Interviewer: Which target and which antibody are we discussing?

Designer: The target is EthD, the ethyl tert-butyl ether degradation protein from Bacteroidota, possibly a single domain of it. Its sequence is: MLLFFFLTSLNAFSQQSHSDEGLFKIAIMYPNAEGNTFNIEYYKTKHMPYVAAMLGSNLIKYTIEEGLSNVIPGQPLPYMAIGTFYVKNVEDYQKAIGPNITEIRADFANYTNAIPVILISEVVY

The binder is an antibody Fv, a heavy and a light variable domain, numbered sequentially along each chain. The starting sequence is: VH: EVQLVESGGGLVQPGRSLRLSCAASGFTSKFSEIHWVRQAPGKGLEWVSGIDLYYDATDYADSVKGRFTISRDNAKNSLYLQMNSLRAEDTALYYCAKHPIGVAPDVELNFYWGQGTLVTVSS VL: DIQMTQSPSSLSASVGDRVTITCRASQSASGNFNWFQHKPGKAPKLLIYGATNLQSGVPSRFSGSGSGTDFTLTISSLQPEDFATYYCQQISLQLTLTFGQGTKLEIK

Predicted complex (target, then binder):
């Protein structure tokens, strides 16, 4: 009985640790600078669902992170927020966003004045 | 090193068309925007049109919308500005300019300009 | 819709003078705010990026300051080669570039 419970817990933990391997990440990071603002509620409830709907089955998941602190005491927060799309294919992401990018960029003014930093990466572990 | 060279300027009558070219060399990143910027005699710098090289999106200043078309040829590493229905107020020195997008704020901004090509619209 | 207002529109100064040029943006611009130098017959030259960062190869007598909507370009000791027109500029989120009207710096 105790051994059965332990084995089911190990299986759940093991499956979770590598579930994203082989996916590509499009990380959109919003720098903190004096005068920059970020409306996390609009981003979470309006902008990100709007963009995510364009990606279809290529999108596995997306995450939204709000910046908490700089690890160096006394230093300002480096990023206000990070939005990340996890996709199967980067080219399909590009093709889905491209026809809509003018409208997507127009929506930025509803939640931020920051110019985003973009990192495209592959999940290797 | 990135270099931008504009060409195709000249003297043209009002109502006619002209095509400008911007040849890029040394470029390594598709995460960039390229723009046409002009300076009329005695005036400041005015944005005309831009293209996003990654998403292929384009936009235009209101003063040229419907008359000018920005396009590119990736095989030739070249940018074009098709200028139709030219007017006297389109007389200017036309620059192409290139800058990165999505770059971290502590990274040096690689903002490049060409030397310009002169367009004169007169009878 | 972003507007950039430079002051003054023209300025006369002598070699060795300290020169200050200001720019006001209609919207907050700190991370995407730049200063350019432009001489007749030459391409514009980037001096300052991100409001305060000195471009490589630009003399240290140039500096940028400010944040939010109010920005300043300072030349600490004017040299003969600094007589030019100066533009503030912002990169737009909507695939545009916005320039101030320019400040022409002339020899006194």
């Amino acid at each position: 009985m105790l051994l059965f419970f332990f084995l089911t817990s190990l299986n759940a933990f093991s499956q979770q640790s590598h579930s994203d391997e082989g996916l590509f990440k499009i990380a959109i990071m919003y720098p903190n600078a004096e005068g920059n603002t970020f409306n996390i509620e609009y981003y979470k409830t309006k902008h990100m669902p709007y963009v995510a709907a364009m990606l279809g089955s290529n999108l596995i998941k997306y995450t939204i992170e709000e910046g908490l602190s700089n690890v160096i005491p006394g230093q300002p927060l480096p990023y206000m927020a990070i939005g990340t799309f996890y996709v199967k294919n980067v080219e399909d992401y590009q093709k889905a966003i491209g026809p809509n990018i003018t409208e997507i960029r127009a929506d930025f003014a509803n939640y931020t004045n920051a110019i985003p930093v973009i990192l495209i990466s592959e999940v290797v572990y | 090193e990135v270099q931008l060279v504009e060409s195709g300027g000249g003297l043209v009558q009002p109502g006619r068309s002209l095509r400008l070219s911007c040849a890029a060399s040394g470029f390594t990143s598709k995460f960039s925007e390229i723009h046409w910027v002009r300076q009329a005699p005695g005036k400041g710098l005015e944005w005309v049109s831009g293209i996003d090289l990654y998403y292929d999106a384009t936009d235009y200043a209101d003063s040229v919308k419907g008359r000018f078309t920005i396009s590119r040829d990736n095989a030739k590493n070249s940018l074009y500005l098709q200028m139709n229905s030219l007017r006297a107020e389109d007389t200017a020195l036309y620059y192409c300019a290139k800058h990165p997008i999505g770059v971290a704020p502590d990274v040096e901004l690689n903002f490049y300009w060409g030397q310009g090509t002169l367009v004169t619209v007169s009878s | 819709d972003i507007q950039m207002t430079q002051s003054p529109s023209s300025l006369s100064a002598s070699v060795g003078d300290r020169v200050t040029i200001t720019c006001r943006a209609s919207q907050s611009a700190s991370g995407n705010f730049n200063w350019f130098q432009h001489k007749p017959g030459k391409a514009p030259k980037l001096l300052i990026y991100g409001a305060t960062n000195l471009q490589s190869g630009v003399p240290s007598r140039f500096s940028g300051s400010g944040s939010g909507t109010d920005f300043t370009l300072t030349i600490s000791s004017l040299q003969p080669e600094d007589f030019a027109t100066y533009y503030c500029q912002q990169i737009s989120l909507q695939l545009t570039l916005t320039f101030g009207q320019g400040t022409k710096l002339e020899i006194k």

Everything here, structures and binding effects alike, is predicted; nothing is measured.

Interviewer: How does the starting design sit?

Designer: In the model, heavy Glu33 and Asp52 form salt bridges with the target's Arg105. Heavy Tyr55 packs among the target's Tyr93, Ile97, Gly98 and Ile101 and hydrogen-bonds to Tyr93. Light Leu93 rests against the target's Phe108, Asn113 and Ile115. This design is the first incumbent.

Interviewer: I'm planning to introduce heavy Asp52→Arg, Thr58→Ile and Gly102→Gln. What happens to binding?

Designer: It is predicted to drop sharply, so the incumbent stays. Asp52 pairs with the target's Arg105, and Gly102 shares a backbone-to-backbone hydrogen bond with its Ile118; Thr58 only grazes Thr102. The variant has no reliable modelled pose, so its new contacts are unknown. Arg52 probably repels Arg105, since both are positive.

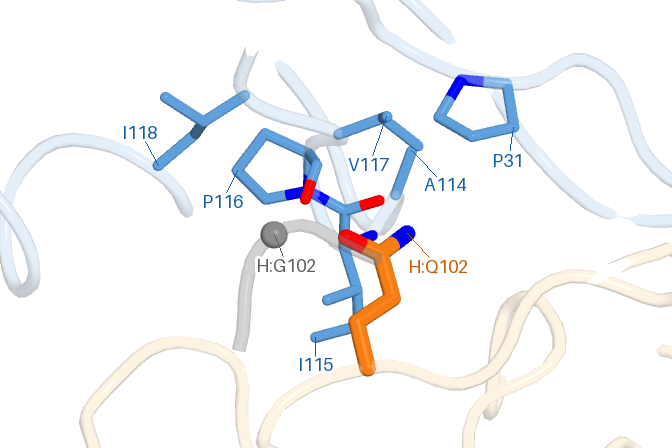
Heavy Gly102→Gln near target residues Val117 and Ile118, with the old side chain gray, the new one orange and the target blue, laid onto the earlier pose. Only one of the repeated predictions is pictured each time, with dashes for its possible hydrogen bonds; the discussion ignores those that don't recur across predictions.

Interviewer: Does combining heavy Ala104→Tyr with light Leu93→Thr and Leu95→Asp make the binder stick better?

Designer: No, the prediction is worse binding, and the incumbent stays. Tyr104 gains packing on the target's Val117, and Asp95 gains a salt bridge with Arg105. But Thr93 loses Leu93's packing on Ile115, and heavy Gly102 loses its bond to Ile118. Thr is smaller and more polar than Leu, which may contribute; the contacts don't settle it.

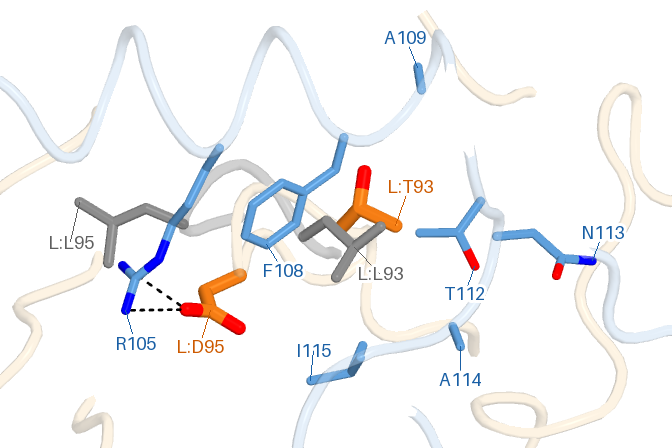
Light Leu93→Thr and Leu95→Asp near target residues Arg105, Phe108, Asn113 and Ile115.

Interviewer: Where does the variant with heavy Ala57→Met, Ile101→Glu and Gly102→Ile land relative to the incumbent?

Designer: Far below it, by prediction, so nothing carries forward. Ala57 packs on the target's Ile101, heavy Ile101 brushes Arg105, and Gly102 holds its backbone bond to Ile118. The model can't place the variant dependably. Glu101 should suit Arg105 by charge, so the added bulk at 57 and 102 is the likelier problem, though the edits aren't separated.

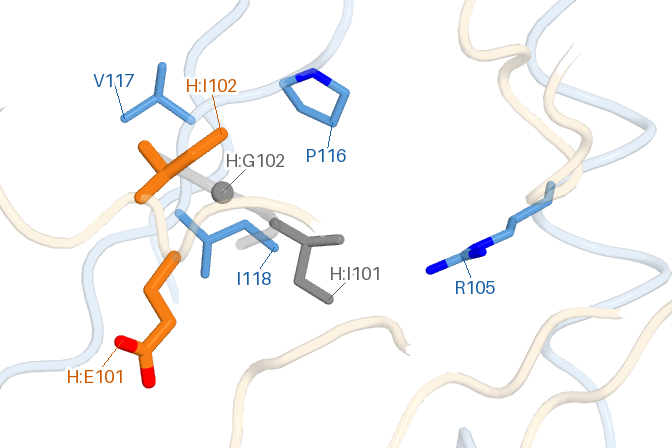
Heavy Gly102→Ile and Ile101→Glu near target residues Arg105, Val117 and Ile118, laid onto the earlier pose.

Interviewer: True or false: the variant with heavy Tyr55→Arg, heavy Val103→Ile and light Ser92→Ala binds less tightly than the incumbent.

Designer: True, and much less tightly, by prediction; the incumbent stays. Tyr55 has the broad packing and the hydrogen bond to the target's Tyr93, while Val103 and Ser92 make only slight contact with Val117 and Ile115. No trustworthy pose emerges. Arg lacks Tyr's aromatic ring, a plausible cost against that largely apolar patch.

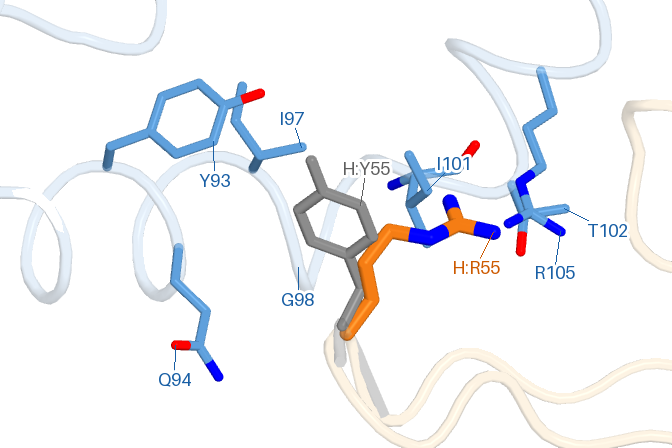
Heavy Tyr55→Arg near target residues Tyr93, Ile97, Gly98 and Ile101, laid onto the earlier pose.

Interviewer: What happens when the binder carries heavy Tyr54→His, light Leu93→Phe and light Gln94→Tyr?

Designer: Binding probably deteriorates badly, and the incumbent stays. Tyr54 packs on the target's Gln94 and bonds to it through its own backbone. Leu93 fills the Phe108, Asn113 and Ile115 region, and light Gln94 skims Arg105, Ala106 and Ala109. The variant's pose is too uncertain to read. Both light-chain edits add bulky rings, which may not fit.

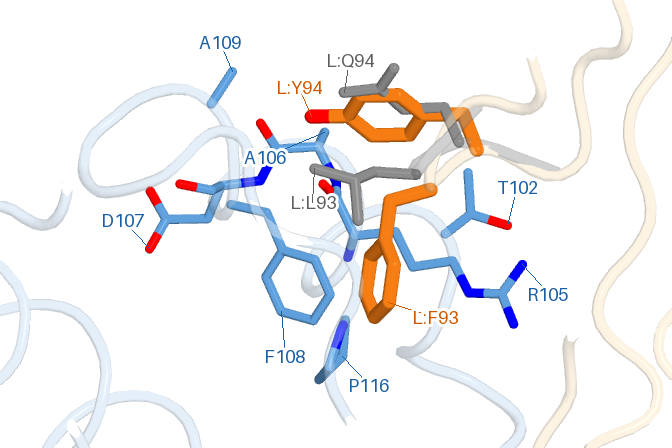
Light Leu93→Phe and Gln94→Tyr near target residues Arg105, Phe108 and Ala109, laid onto the earlier pose.

Interviewer: Label the variant with heavy Lys30→Phe, heavy Pro105→Gly and light Leu93→Ala as gain, loss or neutral.

Designer: Loss, and a large one as predicted; the incumbent stays. Lys30 has no lasting target contact, but Pro105 packs on the target's Pro31 and Leu93 on Phe108, Asn113 and Ile115. The new interface can't be modelled with confidence. Gly and Ala are smaller, so they probably give up apolar contact.

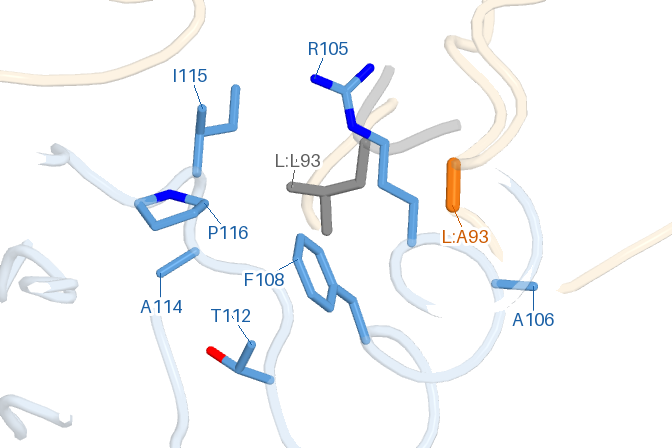
Light Leu93→Ala near target residues Phe108, Ala114 and Ile115.

Interviewer: I'm planning to introduce heavy Asp52→Thr, heavy Gly102→Glu and light Gln94→Lys. What happens to binding?

Designer: A large decrease is predicted, and the incumbent stays. Asp52 supplies a salt bridge to the target's Arg105, Gly102 a backbone bond to Ile118, and Gln94 light contact around Arg105. What replaces them is unclear without a solid pose. Thr has no charge to offer Arg105, and Lys94 adds a positive one nearby, so electrostatics may be part of it.

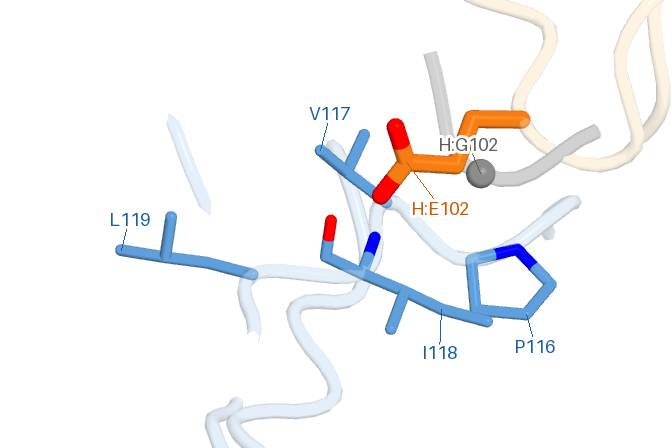
Heavy Gly102→Glu near target residues Val117 and Ile118, laid onto the earlier pose.

Interviewer: Does light Leu95→Tyr, alone, make the binder stick better?

Designer: Yes, much better, by prediction, and Tyr95 joins the incumbent. Leu95 merely grazes the target's Arg105; Tyr95 packs on both Arg105 and Ile115. Light Ile91 also gains packing on Ile115 and Leu93 on Ala109, while heavy Ala57 loosens from Ile101. Tyr's larger aromatic surface probably explains the gain, and as the only edit it gets the credit.

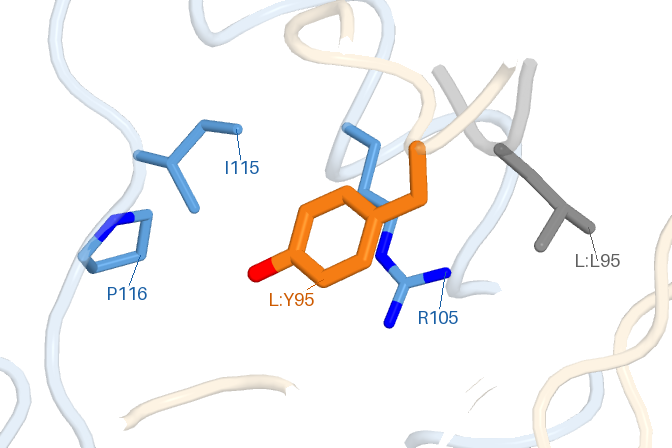
Light Leu95→Tyr near target residues Arg105 and Ile115.

Interviewer: Where does the variant with heavy Pro105→Met, light Ser30→Gly and light Tyr95→Asn land relative to that incumbent?

Designer: Below it, by prediction, so Tyr95 stays. Met105 touches the target's Pro31 more lightly than Pro105 does, Gly30 makes only slight contacts, as Ser30 does, and Asn95 thins the packing on Arg105 and Ile115. Asn is small and has no ring, a likely part of the loss.

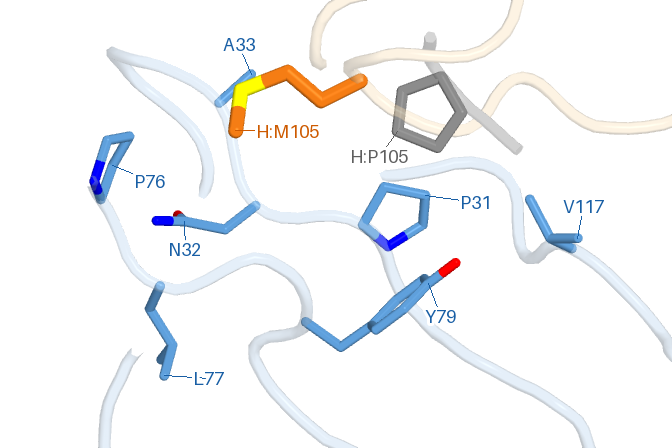
Heavy Pro105→Met near target residues Pro31, Asn32 and Ala33.

Interviewer: True or false: the variant with light Ser92→Asp, Leu93→Pro and Tyr95→Leu binds less tightly than the incumbent.

Designer: True, and by a wide margin, as predicted; the incumbent stays. Asp92 loses Ser92's faint touch on the target's Ile115. Pro93 keeps Phe108 but drops Ala109, Asn113, Ala114 and Ile115. Leu95 only brushes Arg105, and light Gln94 loses its side-chain bond to Arg105's backbone. Restoring Leu95 reverses the isolated Tyr95 gain, which probably accounts for much of the drop.

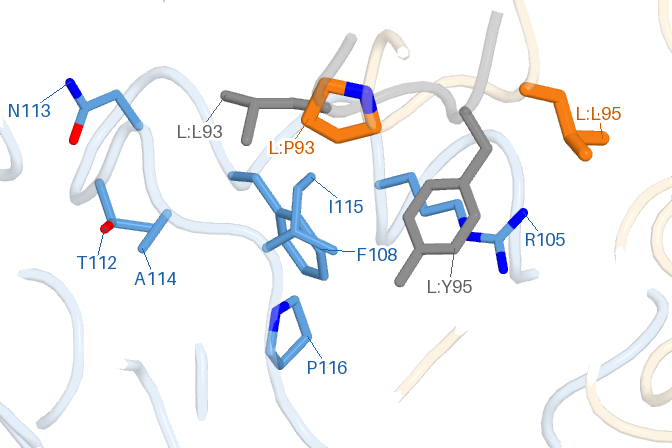
Light Leu93→Pro and Tyr95→Leu near target residues Arg105, Phe108, Asn113 and Ile115.

Interviewer: What happens when the binder carries heavy Glu33→Tyr, Val103→Ile and Ala104→Pro?

Designer: Binding probably improves, and all three edits join the incumbent. Tyr33 gives up Glu33's salt bridge and just touches the target's Arg105. Ile103 still only skims Val117, whereas Pro104 now packs on it. That added apolar contact may help, but the contacts don't show why losing a salt bridge is tolerated, and the edits aren't separated.

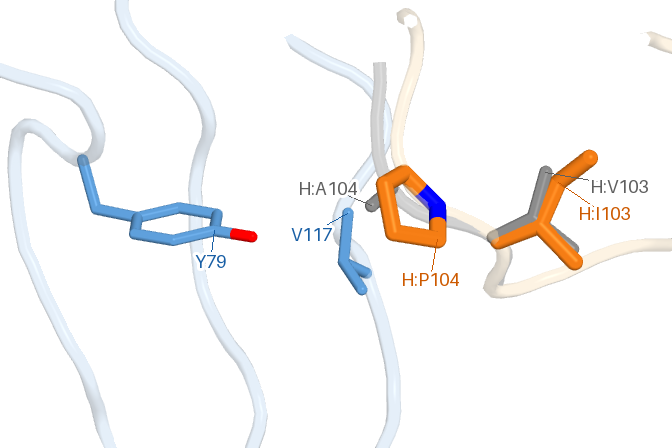
Heavy Ala104→Pro and Val103→Ile near target residues Tyr79 and Val117.

Interviewer: Label the variant with heavy Tyr55→Ile, light Asn32→Thr and light Gln94→Tyr.

Designer: Loss, again a large one by prediction, so the incumbent stays. Tyr55 holds its patch around the target's Tyr93 and Ile101, Asn32 packs on Ile115, and Gln94 packs on Arg105 and bonds to its backbone. The modelled pose is too doubtful to show what follows. Ile55 is apolar but has neither Tyr's ring nor its hydroxyl, a likely weakness.

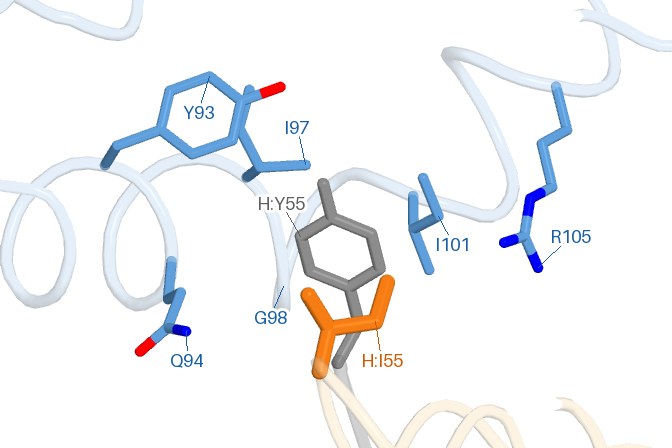
Heavy Tyr55→Ile near target residues Tyr93, Ile97, Gly98 and Ile101.

Interviewer: I'm planning to introduce heavy Tyr54→Phe, heavy Ala57→Leu and light Tyr95→Lys. What happens to binding?

Designer: It is expected to fall steeply, and the incumbent stays. Phe54 gains packing on the target's Tyr93 and Ile120 but loses the backbone bond to Gln94; Leu57 packs on Ile101. Lys95 keeps Arg105 but loses Ile115, and light Gln94's bond to Arg105's backbone goes too. Lys95 sets positive against positive, a likely penalty despite the gains elsewhere.

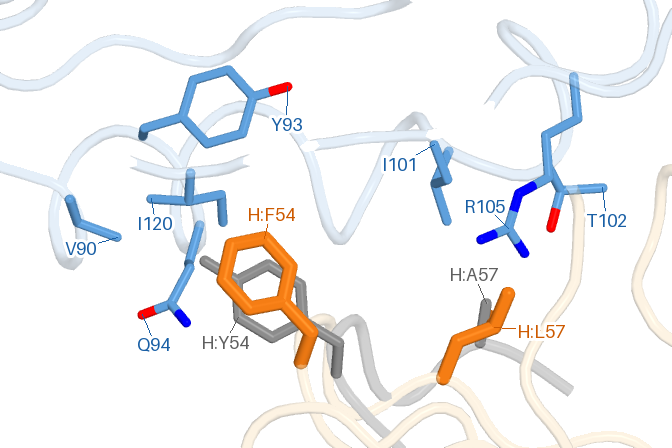
Heavy Tyr54→Phe and Ala57→Leu near target residues Tyr93, Gln94, Ile101 and Ile120.

Interviewer: Does the variant with heavy Phe31→Ile, light Ser92→Tyr and light Leu93→Ile stick better?

Designer: No, it is predicted to be much worse, and the incumbent stays. Ile31 barely reaches the target's Ile120, where Phe31 packs. Tyr92 adds nothing firm at Ile115, and Ile93 loses Ala109 and Ala114. Light Ser28 also loses its bond to Asn113. Ile31 is smaller than Phe and has no ring, which may explain the thinner contact.

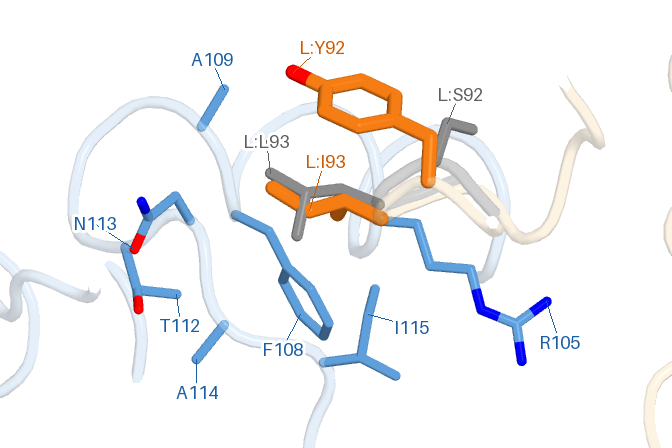
Light Leu93→Ile and Ser92→Tyr near target residues Phe108, Ala109, Ala114 and Ile115.

Interviewer: Where does the variant with heavy Gly102→Ala, light Ser30→Ala and light Ile91→Leu land?

Designer: Far below the incumbent, by prediction, so no edit is kept. Ala102 swaps the backbone bond to the target's Ile118 for packing on Val117. Ala30 loses Ser30's side-chain bond to Asn113's backbone and its packing on Ala114, while Leu91 still packs on Ile115. Ala's side chain can't hydrogen-bond, a probable cost at position 30.

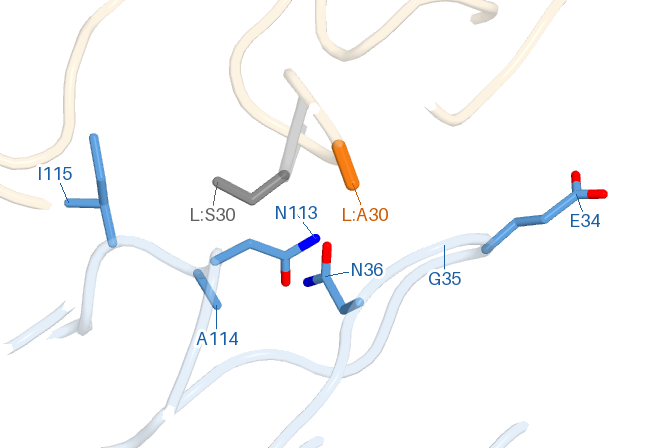
Light Ser30→Ala near target residues Asn113 and Ala114.

Interviewer: True or false: the variant with heavy Lys30→Ile, heavy Ile101→Thr and light Asn32→Ile binds less tightly than the incumbent.

Designer: False; it is predicted to bind more tightly, and all three edits carry forward. Ile30 has no steady contact, Thr101 shifts from grazing the target's Arg105 to grazing Ile115 and Pro116, and Ile32 packs on Ile115, as Asn32 does. Heavy Tyr33 now hydrogen-bonds to Arg105, and light Gly31 bonds backbone to backbone with Asn113. Ile32 probably suits its apolar neighbor better, but the edits come together.

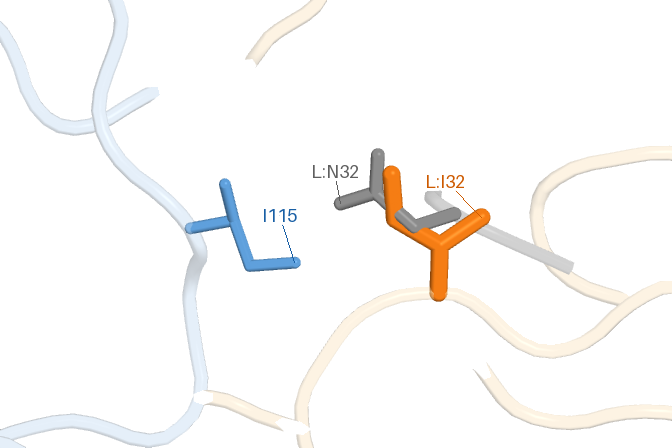
Light Asn32→Ile near target residue Ile115.

Interviewer: What happens when the binder carries heavy Phe31→Trp, heavy Tyr33→Arg and light Ile91→Trp?

Designer: Binding probably deteriorates heavily, and the incumbent stays. Phe31 packs on the target's Ile118 and Ile120, Tyr33 bonds to Arg105, and Ile91 lightly touches Ile115. The replacement contacts can't be trusted, as the pose is unsettled. Arg33 would put a positive charge near Arg105, a likely problem.

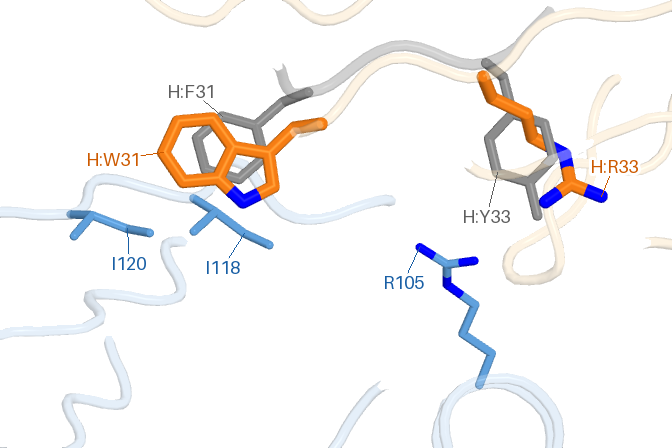
Heavy Phe31→Trp and Tyr33→Arg near target residues Arg105, Ile118 and Ile120, laid onto the earlier pose.

Interviewer: Which design comes out on top?

Designer: The one carrying heavy Lys30→Ile, Glu33→Tyr, Ile101→Thr, Val103→Ile and Ala104→Pro, with light Asn32→Ile and Leu95→Tyr. It is predicted to bind far better than the start. Its sequence is: VH: EVQLVESGGGLVQPGRSLRLSCAASGFTSIFSYIHWVRQAPGKGLEWVSGIDLYYDATDYADSVKGRFTISRDNAKNSLYLQMNSLRAEDTALYYCAKHPTGIPPDVELNFYWGQGTLVTVSS VL: DIQMTQSPSSLSASVGDRVTITCRASQSASGIFNWFQHKPGKAPKLLIYGATNLQSGVPSRFSGSGSGTDFTLTISSLQPEDFATYYCQQISLQYTLTFGQGTKLEIK

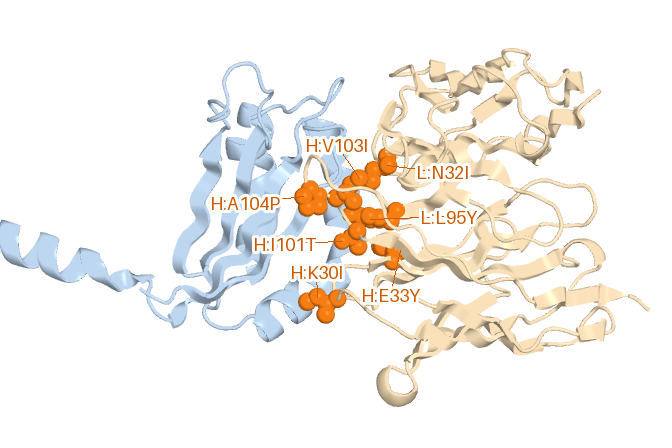
The whole final complex, target pale blue and binder pale orange, with the side chains that differ from the start as orange spheres.

Interviewer: So what does this target want from a binder?

Designer: The predictions favor an aromatic residue at light 95, against the target's Arg105 and Ile115. Tyr there is the one edit proven alone within the predictions, and the variants with Asp, Asn, Leu or Lys all rank lower. They also favor keeping heavy Tyr55 on the Tyr93 to Ile101 patch, heavy Asp52 opposite Arg105, and light Leu93 among Phe108, Asn113 and Ile115. Every variant that changes one of these does worse, though always with other edits alongside.

Near Arg105, added positive charge looks best avoided: Arg at heavy 52 or 33 and Lys at light 94 or 95 all appear in losing variants. Negative charge isn't enough by itself, since the Asp95 variant loses despite its salt bridge. Heavy 33 does well as Tyr, and heavy 104 as Pro against Val117, while light 32 does well as Ile against Ile115, but each arrives in a group. Heavy Gly102 is best left alone, as all four replacements sit in losing variants, again never in isolation.